The starting design is an antibody Fv that sits against two helices and the adjoining loops of a putative pre-16S rRNA nuclease from Spiroplasma. Every structure here is predicted, and every outcome is computed from those structures rather than measured.

Target: MAKYYLAVDVGSKTLGLATSQGLIATGYGVYRFPENDFLQAAQYLAGLITTEQFSDIIVGYPKNMNNTIGPRALMVSDFVNLLKQLLDPTITIHLVDERLTTHQAHQIMLEANLSRQKRKQKKDSLAAQLILETYLHQK

Starting design: VH: QVQLVQSGAEVKKPGASVKVSCKAFGYNFRKLRVHWVRQAPGQGLEWVGWISFGRDATNYAQKFQGRVTMTRDTSISTAYMELSRLRSDDTAVYYCARLDHFPLTFDIWGQGTMVTVSS VL: DIQMTQSPSSVSASVGDRVTIACRASESVLKILNWYQQRPGKAPQLLIYAASSLESGVPSRFSGSGSGTDFTLTINSLQPEDFATYYCQQYMRGISTFGGGTKLEIK

A model of the two together, with the target as the first chain:
Amino acid sequence: MAKYYLAVDVGSKTLGLATSQGLIATGYGVYRFPENDFLQAAQYLAGLITTEQFSDIIVGYPKNMNNTIGPRALMVSDFVNLLKQLLDPTITIHLVDERLTTHQAHQIMLEANLSRQKRKQKKDSLAAQLILETYLHQK
Amino acid sequence: QVQLVQSGAEVKKPGASVKVSCKAFGYNFRKLRVHWVRQAPGQGLEWVGWISFGRDATNYAQKFQGRVTMTRDTSISTAYMELSRLRSDDTAVYYCARLDHFPLTFDIWGQGTMVTVSS
Amino acid sequence: DIQMTQSPSSVSASVGDRVTIACRASESVLKILNWYQQRPGKAPQLLIYAASSLESGVPSRFSGSGSGTDFTLTINSLQPEDFATYYCQQYMRGISTFGGGTKLEIK
């Protein structure tokens, strides 16, 4: 069965997106929505998943550094529950530990010596790209 | 202009099979999920299932499992629904409909195909 | 599967009347609840999506409300073209079900 991956970095007013057809993750952009309107965010994402025919959804899950569940992790859990209610059973959702990916994204942007004028969209989606790479590497 | 056009009416005997076609015009058919909905005379709408074109995936209502097969031919932008071992209570108009990805609605419908099952 | 119950199954009304149609889901469908109009001999047409949003081109005399399990469609000041059958529809987890329909007839 062919796999098509979509990784999602869930924020309070943005979804950062990245995609892969196998081994290499590519930034896909950012969807912006009214702050905390997670139903609208989940509806958008369910529509995108259906239209682009993604098979596997990779969601970053940010536990606290002491491995406990904080408010951001609860927000992500609630979003995933909404998304599951919208998605058909042929689509699989995976959670990936996000504790270090935001820090890694910041460090990569600093080290890359950003020379391109249109780098903003790639910056906004970089966390999702790292989430997806983490998932694909562990497989 | 976006449009779904279905094959013509069919008359079948019990035990036979029927295959209804639904051809799409005016959009990228390869990214679509096509749903089938039927309506017996004087009755309400009944969902049959869907086919997704990029993932080789289908989902059928439990009532139709084992009797329905949905297929597609992307080269001619056409979806098919085949219903086997027909019974008289399968007499209905069969519609195809496009799932609009946001907000997950059936916004475009075919004109319907009457299938009559009689001995 | 989520069962959708519509009431009434039919209603007789006059041009100019206000009509309310109810739809109840057997479990929460959030706001993923759509309304369709079907005129005799025609395919259904989308009226309202996401419980309360009007589809483009739908007259403002139509309105929808509700969330969770209980939803209503309201038609203010009925017109001759509104005599049709109305269906609610949910789409949770890739499975759709329709209400049994409400036939709106001229009195």

Binder residues are marked heavy or light and numbered sequentially along each chain. The heavy chain supplies most of the polar contacts: heavy K31 and R33 form salt bridges with target E52 and D88, respectively, while heavy S52, R55 and H101 make hydrogen bonds around target T51, Q53 and T90. Heavy F102 rests against target Q43 and Y44. Light L30, I32 and M92 cover target L82, L86 and Q85. Each trial makes a swap in the template, the best design so far.

Trial 1 makes the swap heavy R30T in CDR-H1, where the arginine only grazes target Q53. Predicted affinity falls, and the swap is dropped. The variant cannot be placed reliably on the target, and so faint an original contact does not explain the loss.

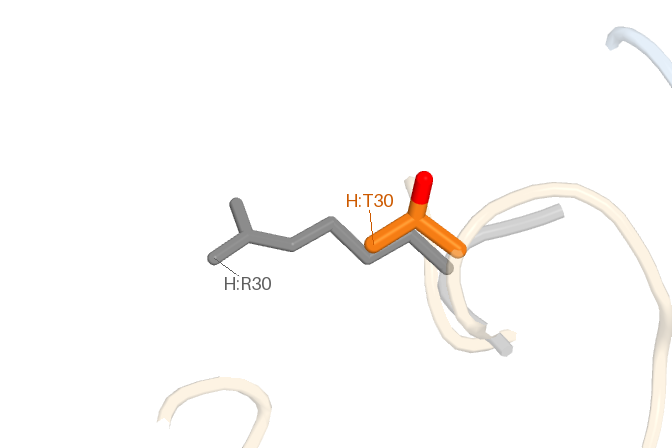
Heavy R30T, with the old side chain gray and the new one orange; target residues, blue in these close-ups, are too distant to appear here. Dashes in these pictures mark polar contacts in a single prediction; some don't hold up in repeat predictions, and the text doesn't count them.

Trial 2 tests light I32R in CDR-L1. The isoleucine lies against target Q43 and L86. With arginine there, predicted affinity falls, so the template stands. No dependable pose emerges, but a long, charged side chain is plausibly a poor replacement for a compact hydrophobic one beside a leucine.

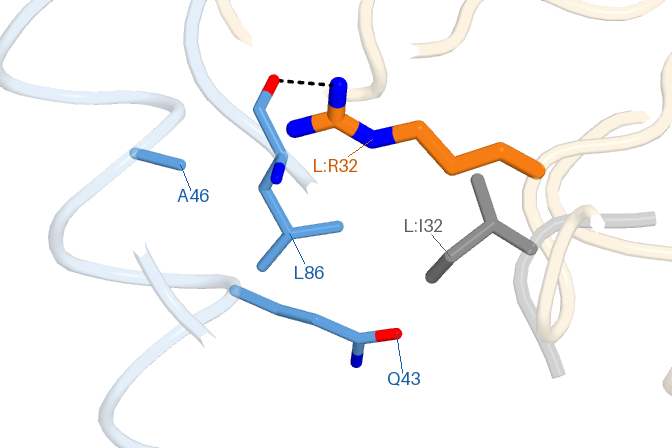
Light I32R with target Q43, A46 and L86.

In trial 3, heavy R55K changes a CDR-H2 arginine that leans on target Q53, shares a backbone hydrogen bond with it and also hydrogen-bonds to target T90. The result is a fall in predicted affinity, and arginine stays. The lysine's contacts are uncertain, but positive charge alone is apparently not what this position needs.

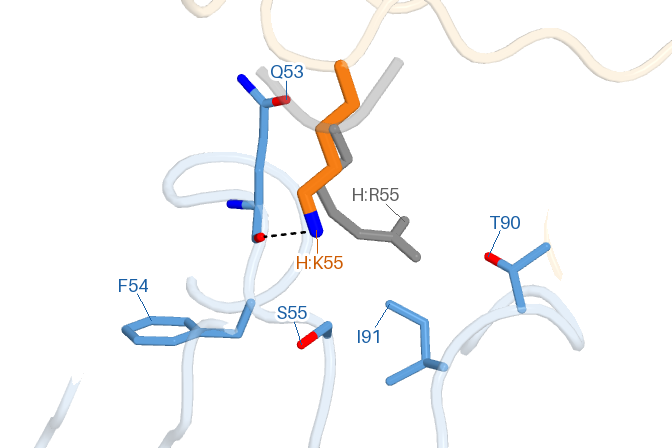
Heavy R55K with target Q53, F54, T90 and I91.

Trial 4 brings heavy L104Y to CDR-H3, where the leucine just brushes target A46. Predicted affinity rises, and the swap joins the template. The tyrosine packs against target A46, T50 and L86 and hydrogen-bonds to the backbones of A46 and L86. It probably helps by spanning the two helices, with a broad ring for packing and a hydroxyl that leucine lacks.

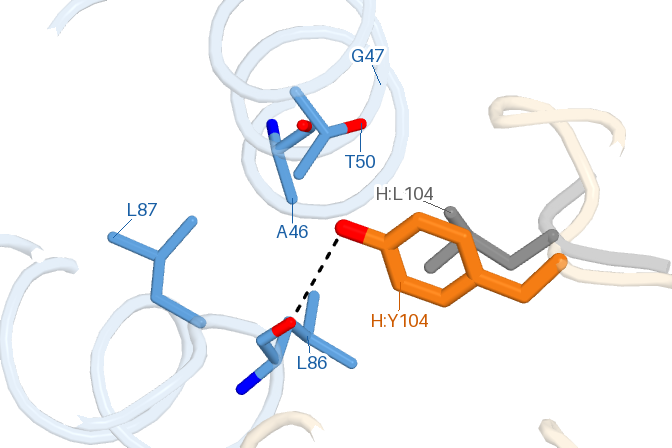
Heavy L104Y with target A46, G47, T50, L86 and L87.

Trial 5 is light M92L in CDR-L3, replacing a methionine that rests on target Q85 and L86. Predicted affinity falls sharply, and the template keeps methionine. There is no trustworthy structure to inspect. Both residues are hydrophobic, so perhaps branched leucine fits this particular template less easily than flexible methionine does.

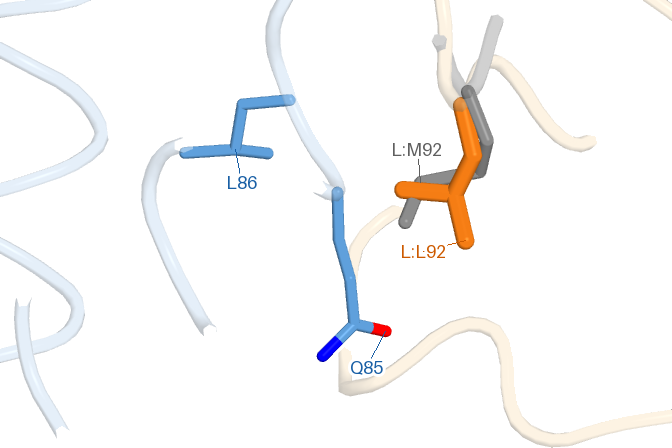
Light M92L with target Q85 and L86.

Trial 6 tries heavy P103T, at a CDR-H3 proline with no lasting contact to the target. Predicted affinity rises, and threonine is carried forward, although it makes no lasting contact either. Elsewhere, heavy R30 and F102 gain backbone hydrogen bonds to target Q53 and Q43, respectively, and heavy N59 meets target P89. In exchange, heavy S52 loses its hydrogen bond to target Q53, and heavy H101 and F102 stop packing against target T51 and Q43. Proline restricts the backbone, so replacing it may let the loop settle more favorably.

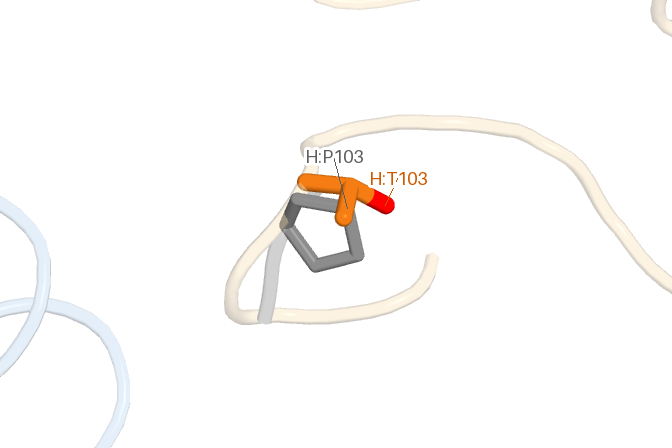
Heavy P103T, with no target residue near enough to draw.

Trial 7 makes light I32A. In the current template, the isoleucine only skims target Q43 and L86. A large fall in predicted affinity follows, and the swap is discarded. The variant has no reliable pose. Since both arginine and alanine do worse, hydrophobic bulk of about isoleucine's size may matter more than these faint contacts suggest.

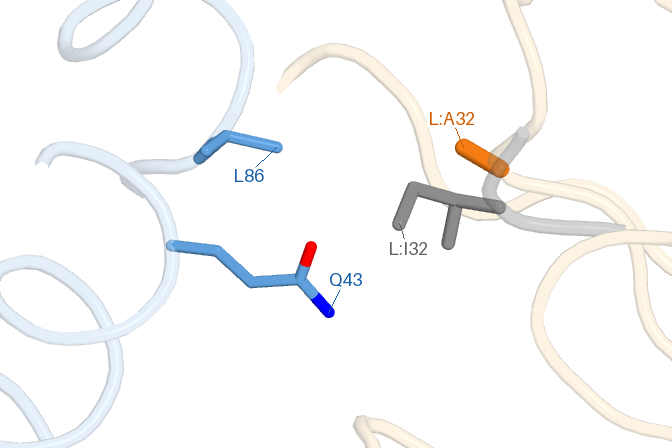
Light I32A, laid onto the earlier design's pose, with target Q43 and L86.

In trial 8, heavy H101I replaces a CDR-H3 histidine that packs against target T50 and hydrogen-bonds to target T51. Predicted affinity falls steeply, leaving the template as it is. Where the variant sits is unclear, but an isoleucine side chain cannot form a hydrogen bond, which is a likely part of the cost.

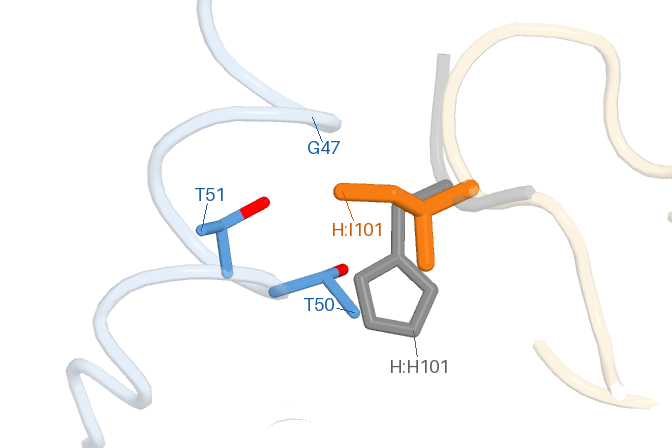
Heavy H101I with target G47, T50 and T51.

Trial 9 moves next door with heavy F102V. The phenylalanine lies across target Y44, G47 and L48 and has a backbone hydrogen bond to target Q43. Predicted affinity falls, so the ring is retained. Valine holds no steady contact, and heavy H101 loses its hydrogen bond to target T51. The smaller side chain seems too short to reach the helix and brace its neighbor.

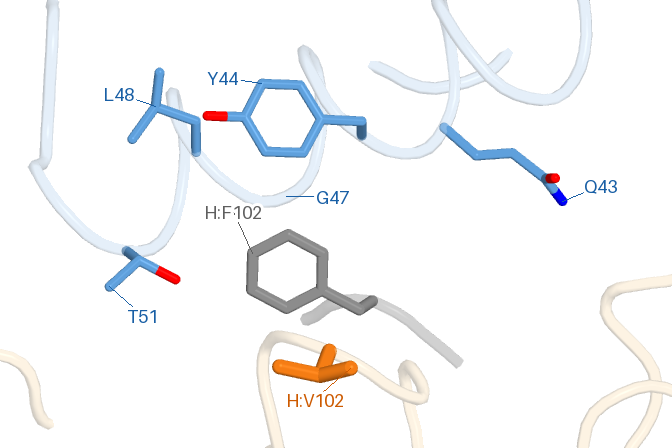
Heavy F102V with target Q43, Y44, G47, L48 and T51.

Trial 10 tests heavy H101N, at the histidine that touches target T50 and bonds to target T51. Predicted affinity rises, and asparagine enters the template. It keeps both contacts, while heavy Y104 and light M92 gain packing against target L86, and light I32 against target Q43. Set beside the isoleucine result, this suggests that the site needs a hydrogen-bonding group, and that a smaller one lets surrounding residues sit closer.

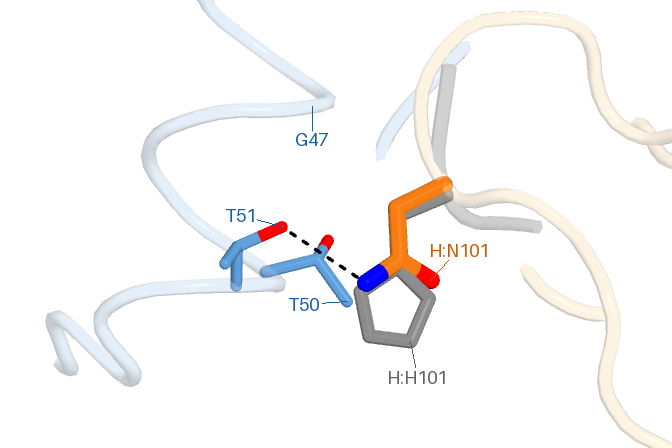
Heavy H101N with target G47, T50 and T51.

Trial 11 introduces light Y91H in CDR-L3, where the tyrosine has no consistent partner on the target. The swap brings a rise in predicted affinity and is kept. Histidine has no such partner either, so the contacts do not explain the gain. An indirect effect on loop shape is possible.

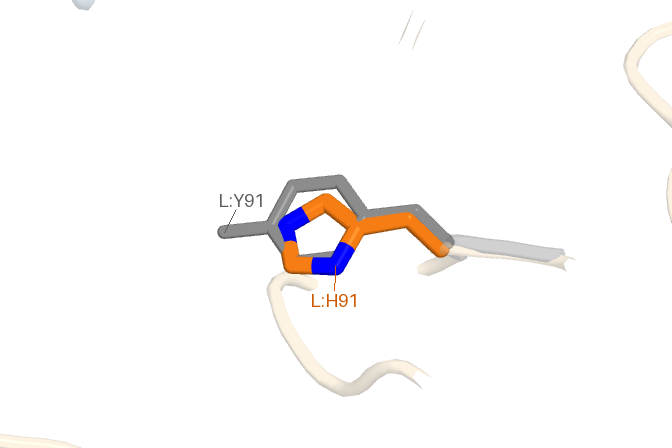
Light Y91H, with no target residue close enough to show.

Trial 12 is light R93Y. This CDR-L3 arginine lies against target Q85, and their backbones share a hydrogen bond. Predicted affinity holds about level, and the template keeps arginine. Tyrosine preserves both contacts and also reaches target K84, while light S28 gains a backbone hydrogen bond to target Q85. A bond between backbones needs no particular side chain, which may explain the tolerance. Extra contacts do not necessarily improve a design.

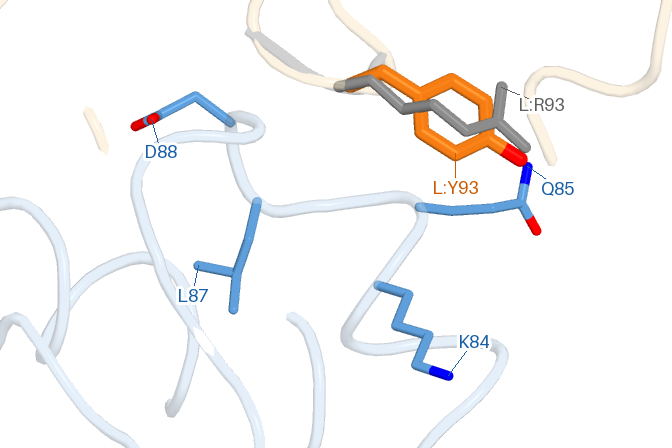
Light R93Y with target K84, Q85, L87 and D88.

In trial 13, heavy R55Q replaces the arginine that hydrogen-bonds to target Q53 and T90. There is little change in predicted affinity, and the swap is not adopted. Glutamine gives up those bonds but packs against target M1 and Q53, which may compensate. With neutral glutamine tolerated and lysine disfavored, the shape of the polar group seems to count for more than its charge.

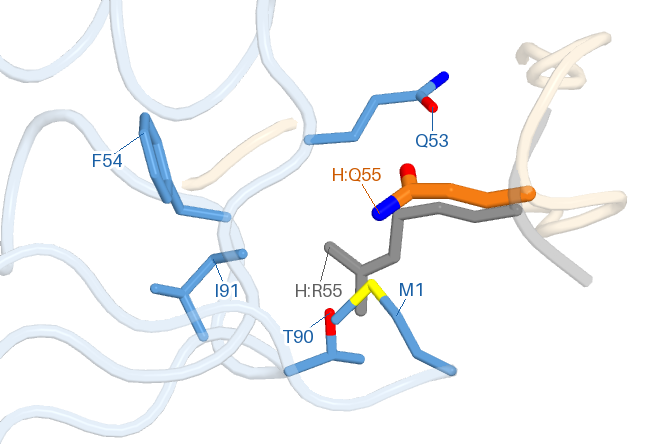
Heavy R55Q with target M1, Q53 and T90.

Trial 14 makes light G94D, at a CDR-L3 glycine in glancing contact with target L87 and D88. Predicted affinity falls, and glycine remains. The aspartate presses against target D88, bringing two negative charges together. Target D88 loses its salt bridge with heavy R33 and its packing with heavy W50, and heavy R55 loses its bond to target T90. Repulsion probably drives this disruption, which new packing by heavy K31 on target T51 and heavy Y104 on target Q43 does not offset.

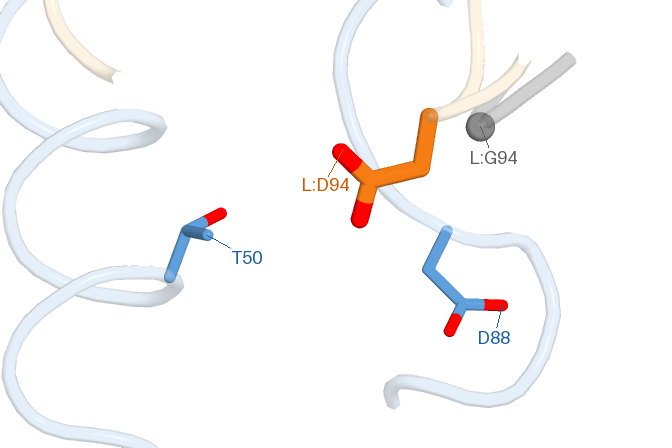
Light G94D with target T50 and D88.

Trial 15 repeats light M92L on the current template, where methionine still rests on target Q85 and L86. Predicted affinity is essentially unchanged, and methionine is retained. Leucine makes only marginal contact with those residues, while heavy K31 gains packing against target T51. The same swap is very costly in trial 5, before heavy P103T, heavy H101N and light Y91H arrive. The interface may have become more forgiving, though no single one of those swaps can be credited.

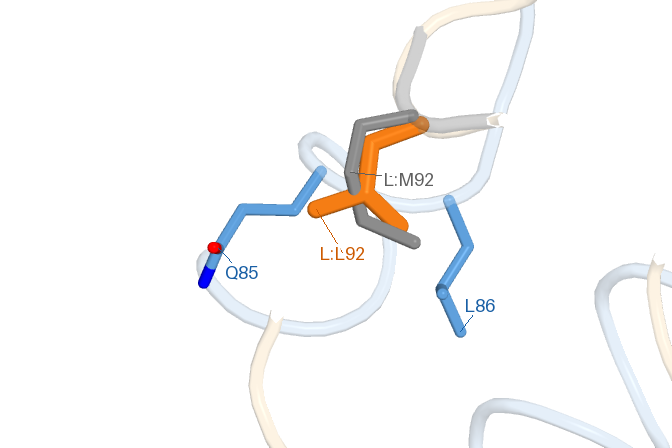
Light M92L beside target Q85 and L86.

The best design overall is the template from trial 11, which carries heavy H101N, P103T and L104Y together with light Y91H. Its predicted affinity is far above that of the starting design, and its interface is modelled with confidence.

Final design: VH: QVQLVQSGAEVKKPGASVKVSCKAFGYNFRKLRVHWVRQAPGQGLEWVGWISFGRDATNYAQKFQGRVTMTRDTSISTAYMELSRLRSDDTAVYYCARLDNFTYTFDIWGQGTMVTVSS VL: DIQMTQSPSSVSASVGDRVTIACRASESVLKILNWYQQRPGKAPQLLIYAASSLESGVPSRFSGSGSGTDFTLTINSLQPEDFATYYCQQHMRGISTFGGGTKLEIK

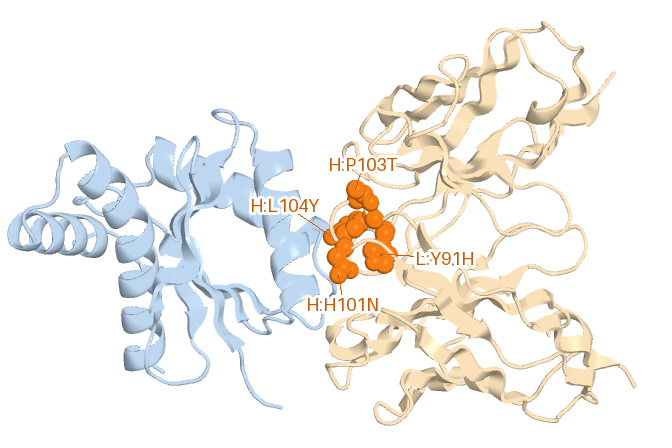
The final complex, with the target pale blue, the binder pale orange and the side chains that differ from the start as orange spheres.

Against this target, the predictions favor a CDR-H3 that combines aromatic packing with a compact polar contact. That means phenylalanine at heavy 102 against target Y44, G47 and L48, tyrosine at heavy 104 to pack against target L86 and bond to its backbone, and asparagine at heavy 101 to bond to target T51. Threonine at heavy 103 and histidine at light 91 are also favored, apparently for indirect reasons.

Around that core, the favored design keeps hydrophobic light L30, I32 and M92 over the surface formed by target L39, Q43, L82, Q85 and L86, and positive heavy K31 and R33 opposite target E52 and D88. Light 93 holds target Q85 through its backbone with either arginine or tyrosine, and heavy 55 accepts arginine or glutamine. The predictions argue against placing a negative charge beside target D88, shrinking heavy F102, making heavy 101 nonpolar, or putting a tiny or charged residue at light 32. They also disfavor lysine at heavy 55 and threonine at heavy 30, while leucine at light 92 is at best neutral.